The starting design is a nanobody that meets its target, a phage tail protein from Erwiniaceae, with all three CDR loops and one face of its framework.

Target sequence: MNMLWSAKNNVFIPVLMRQQYETAGWDLSDCNEASSELVVKYMGQAPVGKMRISGSNSLPQWGDIPENPAENQQSTDK

Starting nanobody: QVQLQESGGGLVQAGGSLRLSCAASGRTFSIVLMAWFRQTPGKEREFVAAIDLSDGSTLYADSVKGRLTISRGNAKNTVSLQMNVLKPDDTAVYYCAALTITRSSADFYWGQGTQVTVSS

Here is the predicted structure of the unmutated complex.
């Protein structure tokens, strides 16, 4: 299974779907191939009090949920 | 938009086998992969396995490789988890999950979970 991580969109995408999303207007220019370790750790449910964010290296990480998350789009809290 | 129903959990002795199933319903055409996670009390949900529904490719956590097998089921948008050589450490609630990707969003849906208990 080959997955991409899109830091700009805060989402994992199967590599096979990339062209379909680019055609639909998603900006996937900064996508990186996601290692199995990243997918295993960050694709699922966030820990209590955390949400998935893009880190300084454009890789997924868990960050603290802001007190007022009005400016946060693409929340991982599902 | 997407509902997931797990089945097949139960009590099994160590060394035994169990087969879990999960069926997705609702707006299932947007599902791109299905997965299993598991959770023990006091710990975070941990990834077990995933399968891409279009090409059948799989991904496994290292702790379950060679013992647990995810596969597409007979019905569309159904997956199963064959669990062999079960250990007490495999005791957990097993959750089915689906990743949906649409033009405007990517979302992760969860089932309610099924208990698997492995006794020594």
């Amino acid at each position: 299974m080959n997955m991409l991580w899109s830091a700009k969109n805060n989402v994992f995408i199967p590599v096979l779907m990339r062209q379909q999303y680019e055609t639909a207007g998603w900006d996937l220019s900064d996508c990186n191939e996601a290692s199995s370790e990243l997918v295993v750790k960050y694709m699922g449910q966030a820990p209590v009090g955390k949400m998935r964010i893009s880190g300084s290296n454009s890789l997924p990480q868990w960050g603290d949920i802001p007190e007022n998350p009005a400016e946060n789009q693409q929340s991982t809290d599902k | 938009q997407v509902q997931l129903q797990e089945s097949g959990g139960g009590l099994v002795q160590a060394g035994g086998s169990l087969r879990l199933s999960c069926a997705a319903s609702g707006r299932t055409f947007s599902i791109v992969l299905m997965a299993w996670f598991r959770q023990t009390p006091g710990k975070e949900r941990e990834f077990v396995a995933a399968i891409d529904l279009s090409d059948g490719s799989t991904l496994y956590a290292d702790s379950v490789k060679g013992r647990l097998t995810i596969s597409r089921g007979n019905a569309k948008n159904t997956v199963s988890l064959q669990m062999n050589v079960l250990k007490p450490d495999d005791t957990a609630v097993y959750y089915c999950a689906a990743l949906t990707i649409t033009r405007s969003s990517a979302d992760f849906y969860w089932g309610q979970g099924t208990q698997v208990t492995v006794s020594s």

Each chain is numbered sequentially, without an antibody numbering scheme. CDR1 and CDR2 gather around the target's M1, M3, P14 and L16, while CDR3 reaches its V11, Y21 and W26. The framework residues F37, R45, F47 and W110 cover the target's V40 and its M43 to Q45 loop.

All structures here are computer models, and every binding effect is predicted from them rather than measured. Each step mutates the parent, the best design so far, and is compared with it.

## Step 1: I101->G/D107->I

In CDR3, I101 rests against the target's I13 and Y21, with a backbone hydrogen bond to Y21, while D107 has no lasting contact. Is the variant predicted to bind more strongly than the parent, or more weakly?

More weakly, and the model cannot place it reliably. Glycine removes a hydrophobic side chain and loosens the loop, a plausible cause, though I107 may contribute. The parent stays.

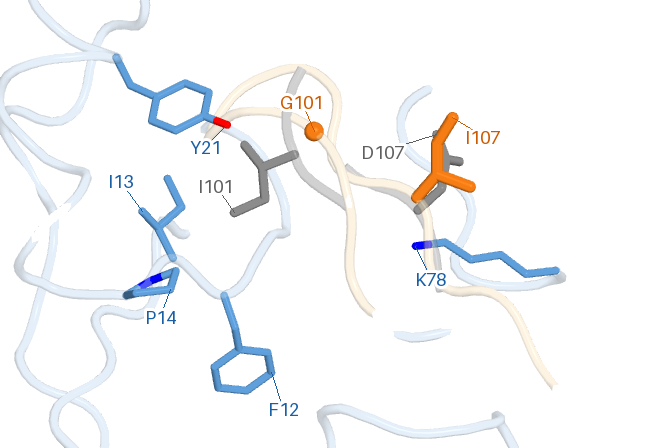
I101->G/D107->I overlaid on the parent's pose near target F12, I13, P14 and Y21, with old side chains gray, new ones orange and target residues blue. The close-ups each come from a single predicted structure, whose polar contacts are dashed; some don't hold up in repeat predictions, and the text doesn't count them.

## Step 2: S57->R

S57 in CDR2 lies against the target's M1. Is predicted binding impaired by arginine here?

Yes, it is impaired, and no dependable pose emerges. A long, charged side chain may fit poorly where little serine meets the methionine. Serine stays.

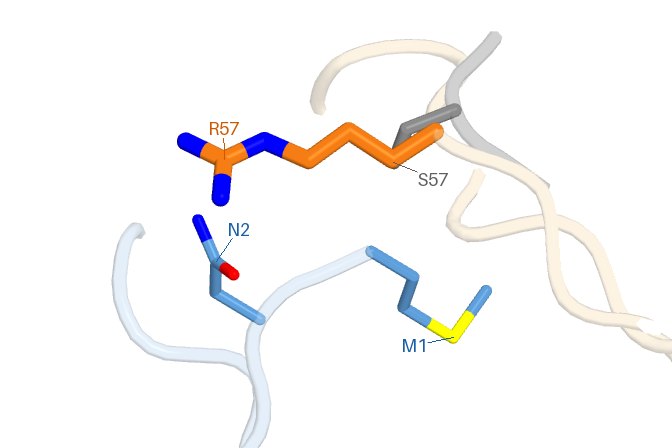
S57->R overlaid on the parent's pose beside target M1 and N2.

## Step 3: S57->I/D107->Y

The same serine beside target M1 becomes isoleucine, and D107, which has no regular partner, becomes tyrosine. Up, down or flat: where does predicted binding go?

Down, with the pose again uncertain. Both charged and hydrophobic replacements for S57 have now fared worse, suggesting limited room, although Y107 could share the blame. Neither mutation is kept.

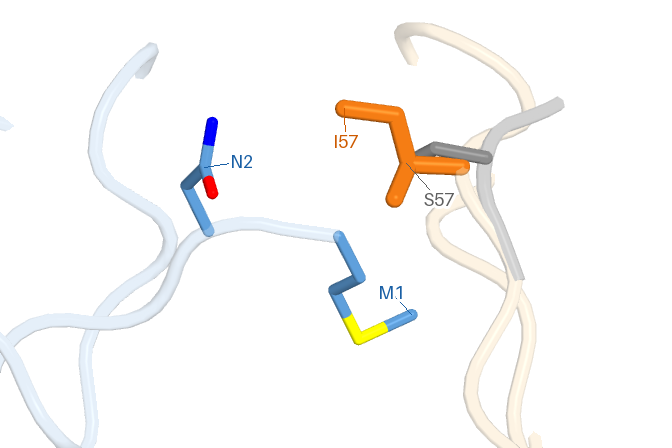
S57->I overlaid on the parent's pose beside target M1 and N2.

## Step 4: L33->Q/D55->L

L33 in CDR1 nestles among the target's M1, M3 and M43, and D55 in CDR2 touches its L16. Could this pair weaken the modelled interaction?

Yes, it likely does, and the model finds no convincing arrangement. A polar amide among methionines may cost more than leucine could gain beside target L16, but the effects cannot be separated. The parent stands.

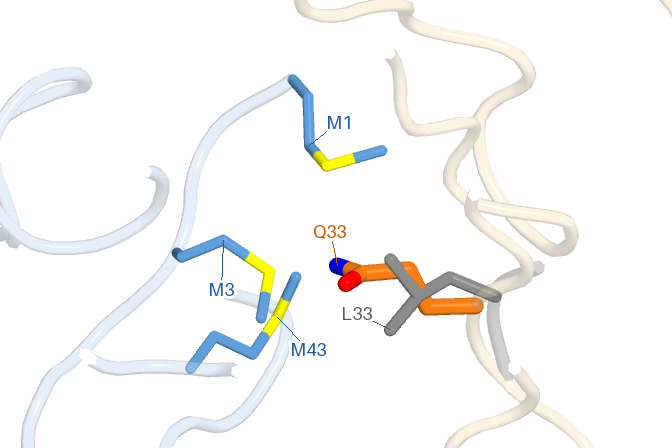
L33->Q overlaid on the parent's pose among target M1, M3 and M43.

## Step 5: I51->L

I51 in CDR2 only grazes the target's M1. Which better describes the leucine variant in the prediction, a stronger binder or a weaker one?

A weaker one, without a trustworthy pose. So faint a contact hardly explains this; perhaps the change in shape affects how CDR2 is supported. The mutation is dropped.

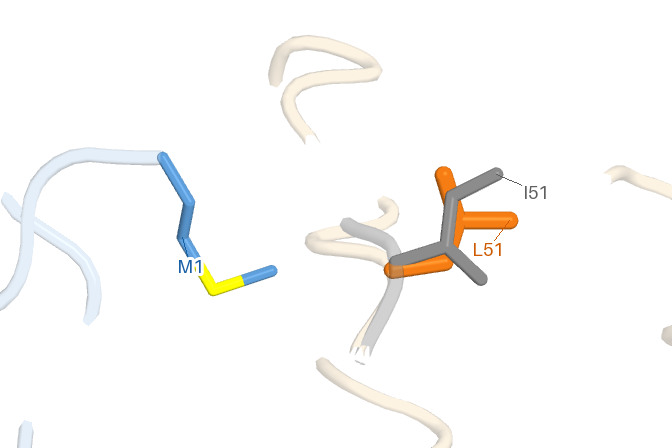
I51->L overlaid on the parent's pose near target M1.

## Step 6: R103->K/D107->G

R103 in CDR3 leans on the target's A24 and makes a backbone hydrogen bond to its W26, while D107 holds nothing consistently. Do these mutations impair predicted binding?

Not at all; it is enhanced, and this becomes the parent. K103 merely brushes target W26, and G107 has no lasting partner. Elsewhere, the binder's V32 gains target Y21 and its W110 loses target G44. Glycine may let CDR3 settle differently, but neither mutation can be credited alone.

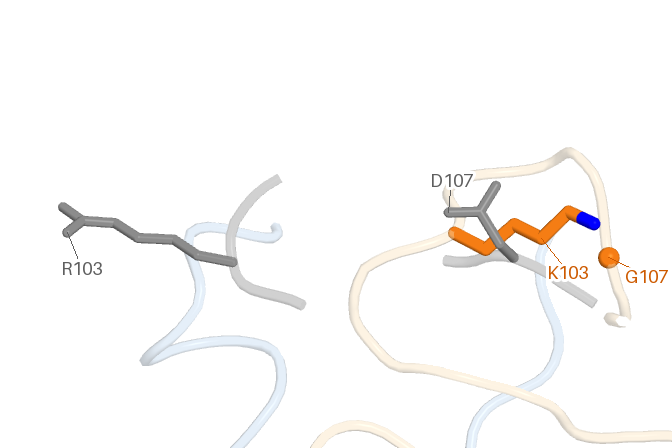
R103->K/D107->G with the old binder overlaid on the new pose, and no target residue close enough to draw.

## Step 7: S105->Q

S105 in CDR3 skims the target's W26. Is computed binding up, down or flat with glutamine?

Essentially flat. Q105 finds no regular partner, and the binder's L33 loses target M3. A longer polar side chain seems to offer little here, so the parent is retained.

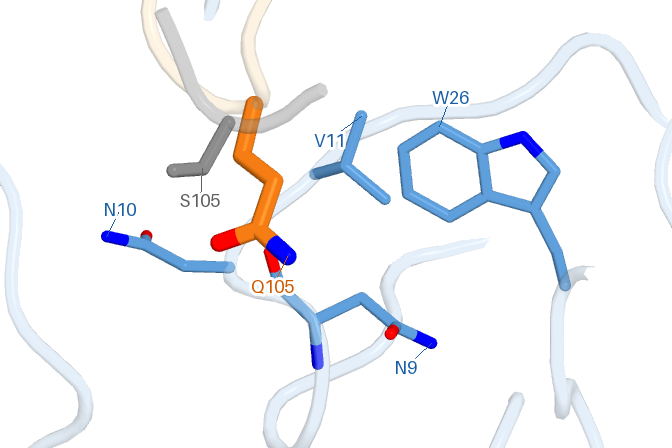
S105->Q near target N9, N10, V11 and W26.

## Step 8: L33->M/L99->F

In this parent, L33 contacts the target's M3, and L99 in CDR3 lightly touches its F12. Could these mutations weaken the predicted interaction?

Yes, by a wide margin, and the pose becomes unreliable. Both residues remain hydrophobic, so shape is the likelier problem: methionine is longer and phenylalanine bulkier. Both leucines stay.

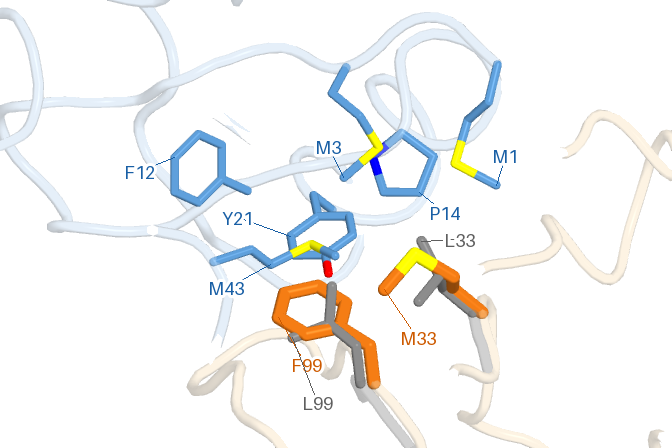
L33->M/L99->F overlaid on the parent's pose near target M1, M3, F12 and M43.

## Step 9: L53->W/F108->L

L53 in CDR2 has no persistent contact, while F108 in CDR3 lies over the target's M43 and G44. Should we expect a stronger binder or a weaker one?

A stronger one, in the prediction, and both mutations carry forward. W53 stays clear of the target, and L108 keeps target G44. The binder's L33 and F37 gain target M43 and its W110 regains target G44, although its T58 loses a backbone hydrogen bond to target M1. The smaller leucine may let its neighbours close in, but W53 could also help indirectly.

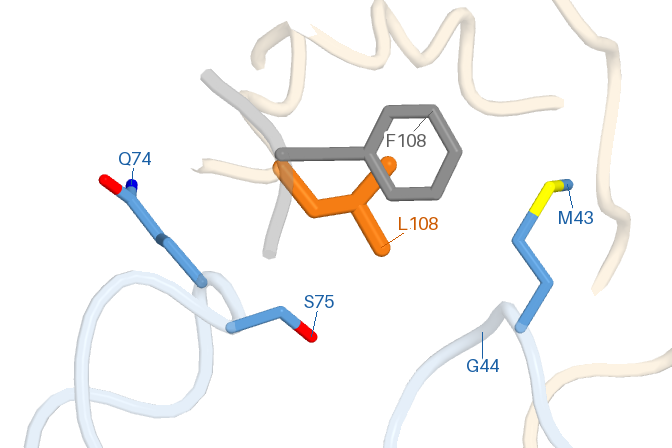
F108->L beside target M43, G44, Q74 and S75.

## Step 10: S54->A/L108->F

S54 in CDR2 brushes the target's P14, L16 and M17, and L108 sits against its G44. Is modelled binding impaired by this pair?

Yes, severely, with no credible pose. The restored ring may crowd the target's M43 loop, though losing the serine hydroxyl could matter too. The parent is unchanged.

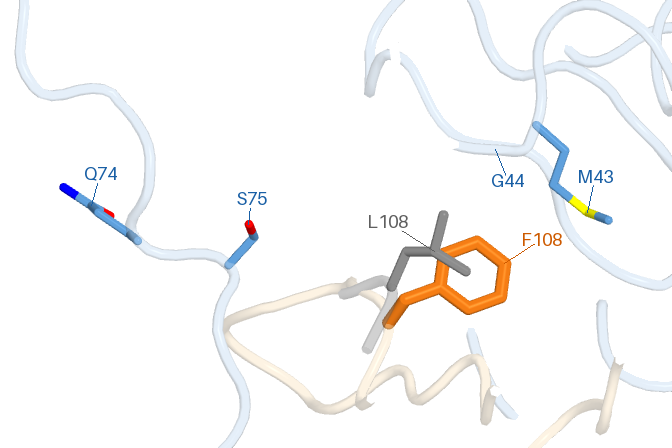
L108->F beside target M43, G44, Q74 and S75.

## Step 11: D55->R/Y109->W

D55 touches the target's L16, while Y109 in CDR3 has no consistent contact. Does predicted binding rise, fall or hold?

It falls sharply, and the model cannot settle on a placement. Charge reversal or added bulk may be responsible. Both variants replacing D55 have lost ground, but each carried another mutation. The parent stays.

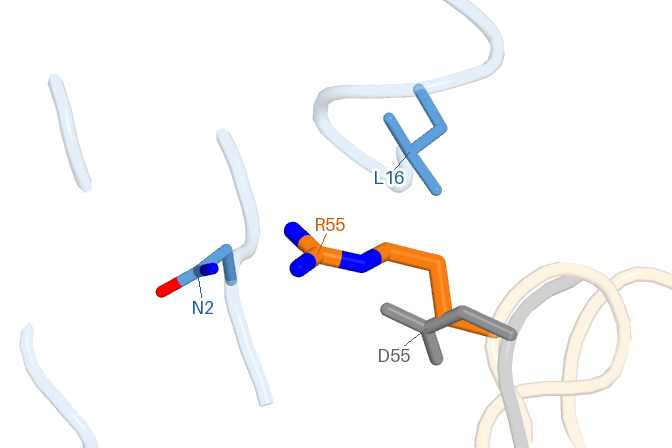
D55->R overlaid on the parent's pose near target N2 and L16.

## Step 12: L33->Y/G107->L

L33 again touches the target's M1, M3 and M43, and G107 just reaches its T76. Could these larger side chains weaken the computed interaction?

Yes, greatly, leaving the pose in doubt. Tyrosine may overfill the space among the methionines, and leucine may deny CDR3 a bend that glycine allows. Both are discarded.

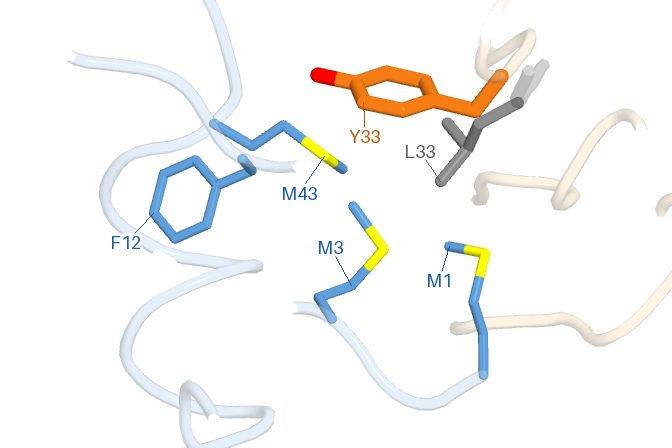
L33->Y among target M1, M3, F12 and M43.

## Step 13: S105->F

S105 still makes only glancing contact with the target's W26. Does phenylalanine give a stronger or a weaker predicted binder?

A much stronger one, which becomes the parent. Yet F105 has no lasting target contact, and the binder's F37 loses target M43, so the contacts do not explain the gain. The ring might stabilize CDR3 in a way that serine and glutamine cannot.

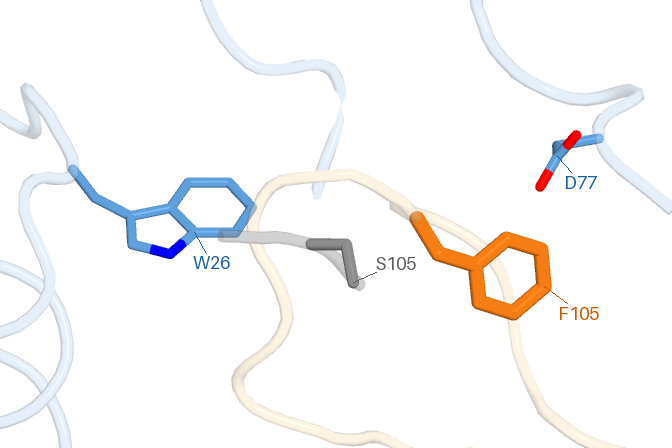
S105->F near target W26 and D77.

## Step 14: I51->W

I51 remains at the fringe of the target's M1. Is predicted binding impaired by tryptophan?

No, it improves, and W51 is kept. It too only grazes target M1, but the neighbouring binder residue D52 now meets target M1 and P14, while the binder's V32 loses target Y21. The large ring may reposition CDR2. Leucine fared worse in an earlier parent, so hydrophobicity alone seems insufficient.

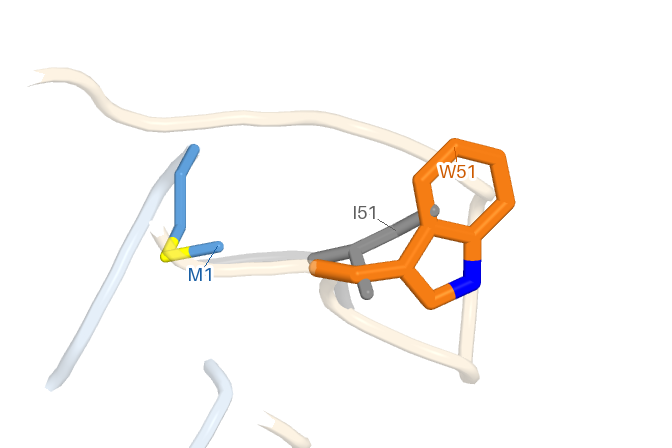
I51->W near target M1.

## Step 15: T102->I

T102 in CDR3 lightly touches the target's W26. Up, down or flat: what is expected of binding with isoleucine?

About flat. I102 makes the same faint contact, and the binder's F37 regains target M43. Both side chains are branched near the backbone and probably fill a similar role. Threonine stays.

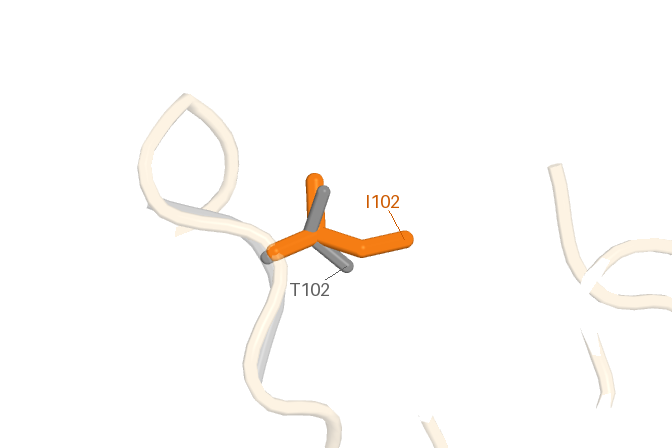
T102->I, with no target residue close enough to draw.

## Step 16: A106->S/L108->F

A106 in CDR3 skirts the target's V11, W26 and R52, and L108 now rests on its M43. Could this pair weaken the predicted interaction?

Yes, substantially. S106 retains only a faint touch on target V11. F108 contacts target M43 and forms a backbone hydrogen bond to target D77, and the binder's S54 gains target L16. However, the binder's L59 loses target S36, and its I101 loses target Q20 and A24. The ring may shift the binder away from these helical residues, though S106 could contribute. The parent stands.

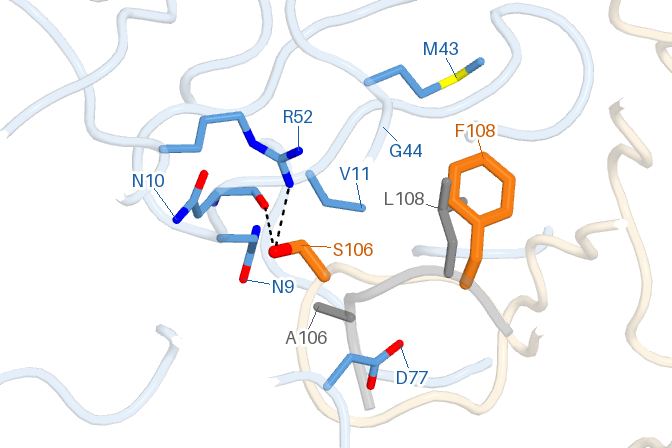
A106->S/L108->F near target V11, M43, G44, R52 and D77.

## What the target wants

The best design comes from step 14 and carries I51->W/L53->W/R103->K/S105->F/D107->G/F108->L. It has a confidently modelled interface and is predicted to bind far better than the start.

Final nanobody: QVQLQESGGGLVQAGGSLRLSCAASGRTFSIVLMAWFRQTPGKEREFVAAWDWSDGSTLYADSVKGRLTISRGNAKNTVSLQMNVLKPDDTAVYYCAALTITKSFAGLYWGQGTQVTVSS

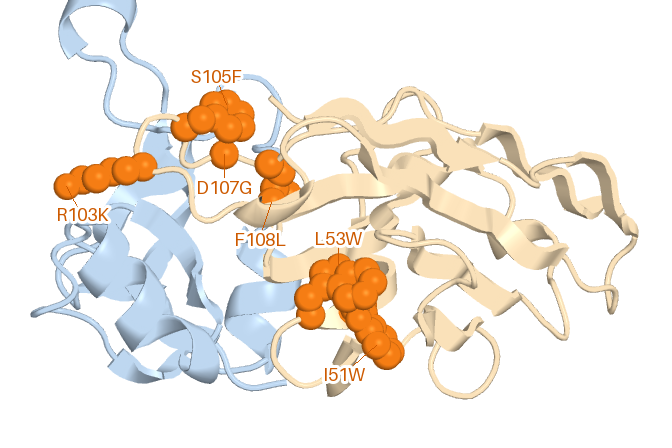
The final complex, with the target pale blue, the binder pale orange and side chains that differ from the start as orange spheres.

The predictions favor closely fitted hydrophobic side chains over the target's methionines. The binder's L33 meets target M1, M3 and M43, with F47 and L108 also on M43, and L59 spans target M1, S36, V39 and V40. Small binder residues, A50 and S57, flank target M1. The framework's F37, E44, R45 and W110 cover the target loop around G44, Q45 and P47.

Nearby, the binder's V32, D52, S54 and D55 share target P14, L16 and M17. In CDR3, hydrophobic I101 lies against target Q20, Y21 and A24. Backbone hydrogen bonds link binder T100 to target Y21 and binder I101 to target W26, while the binder's K103 rests on that tryptophan and bonds to the backbone of target G25.

The predictions also favor aromatic rings at binder positions 51 and 105, apparently for indirect reasons. They argue against arginine at 57 and leucine at 51. More tentatively, since the evidence comes from paired mutations, they favor keeping L33, D55, I101 and G107, and avoiding a return to phenylalanine at 108.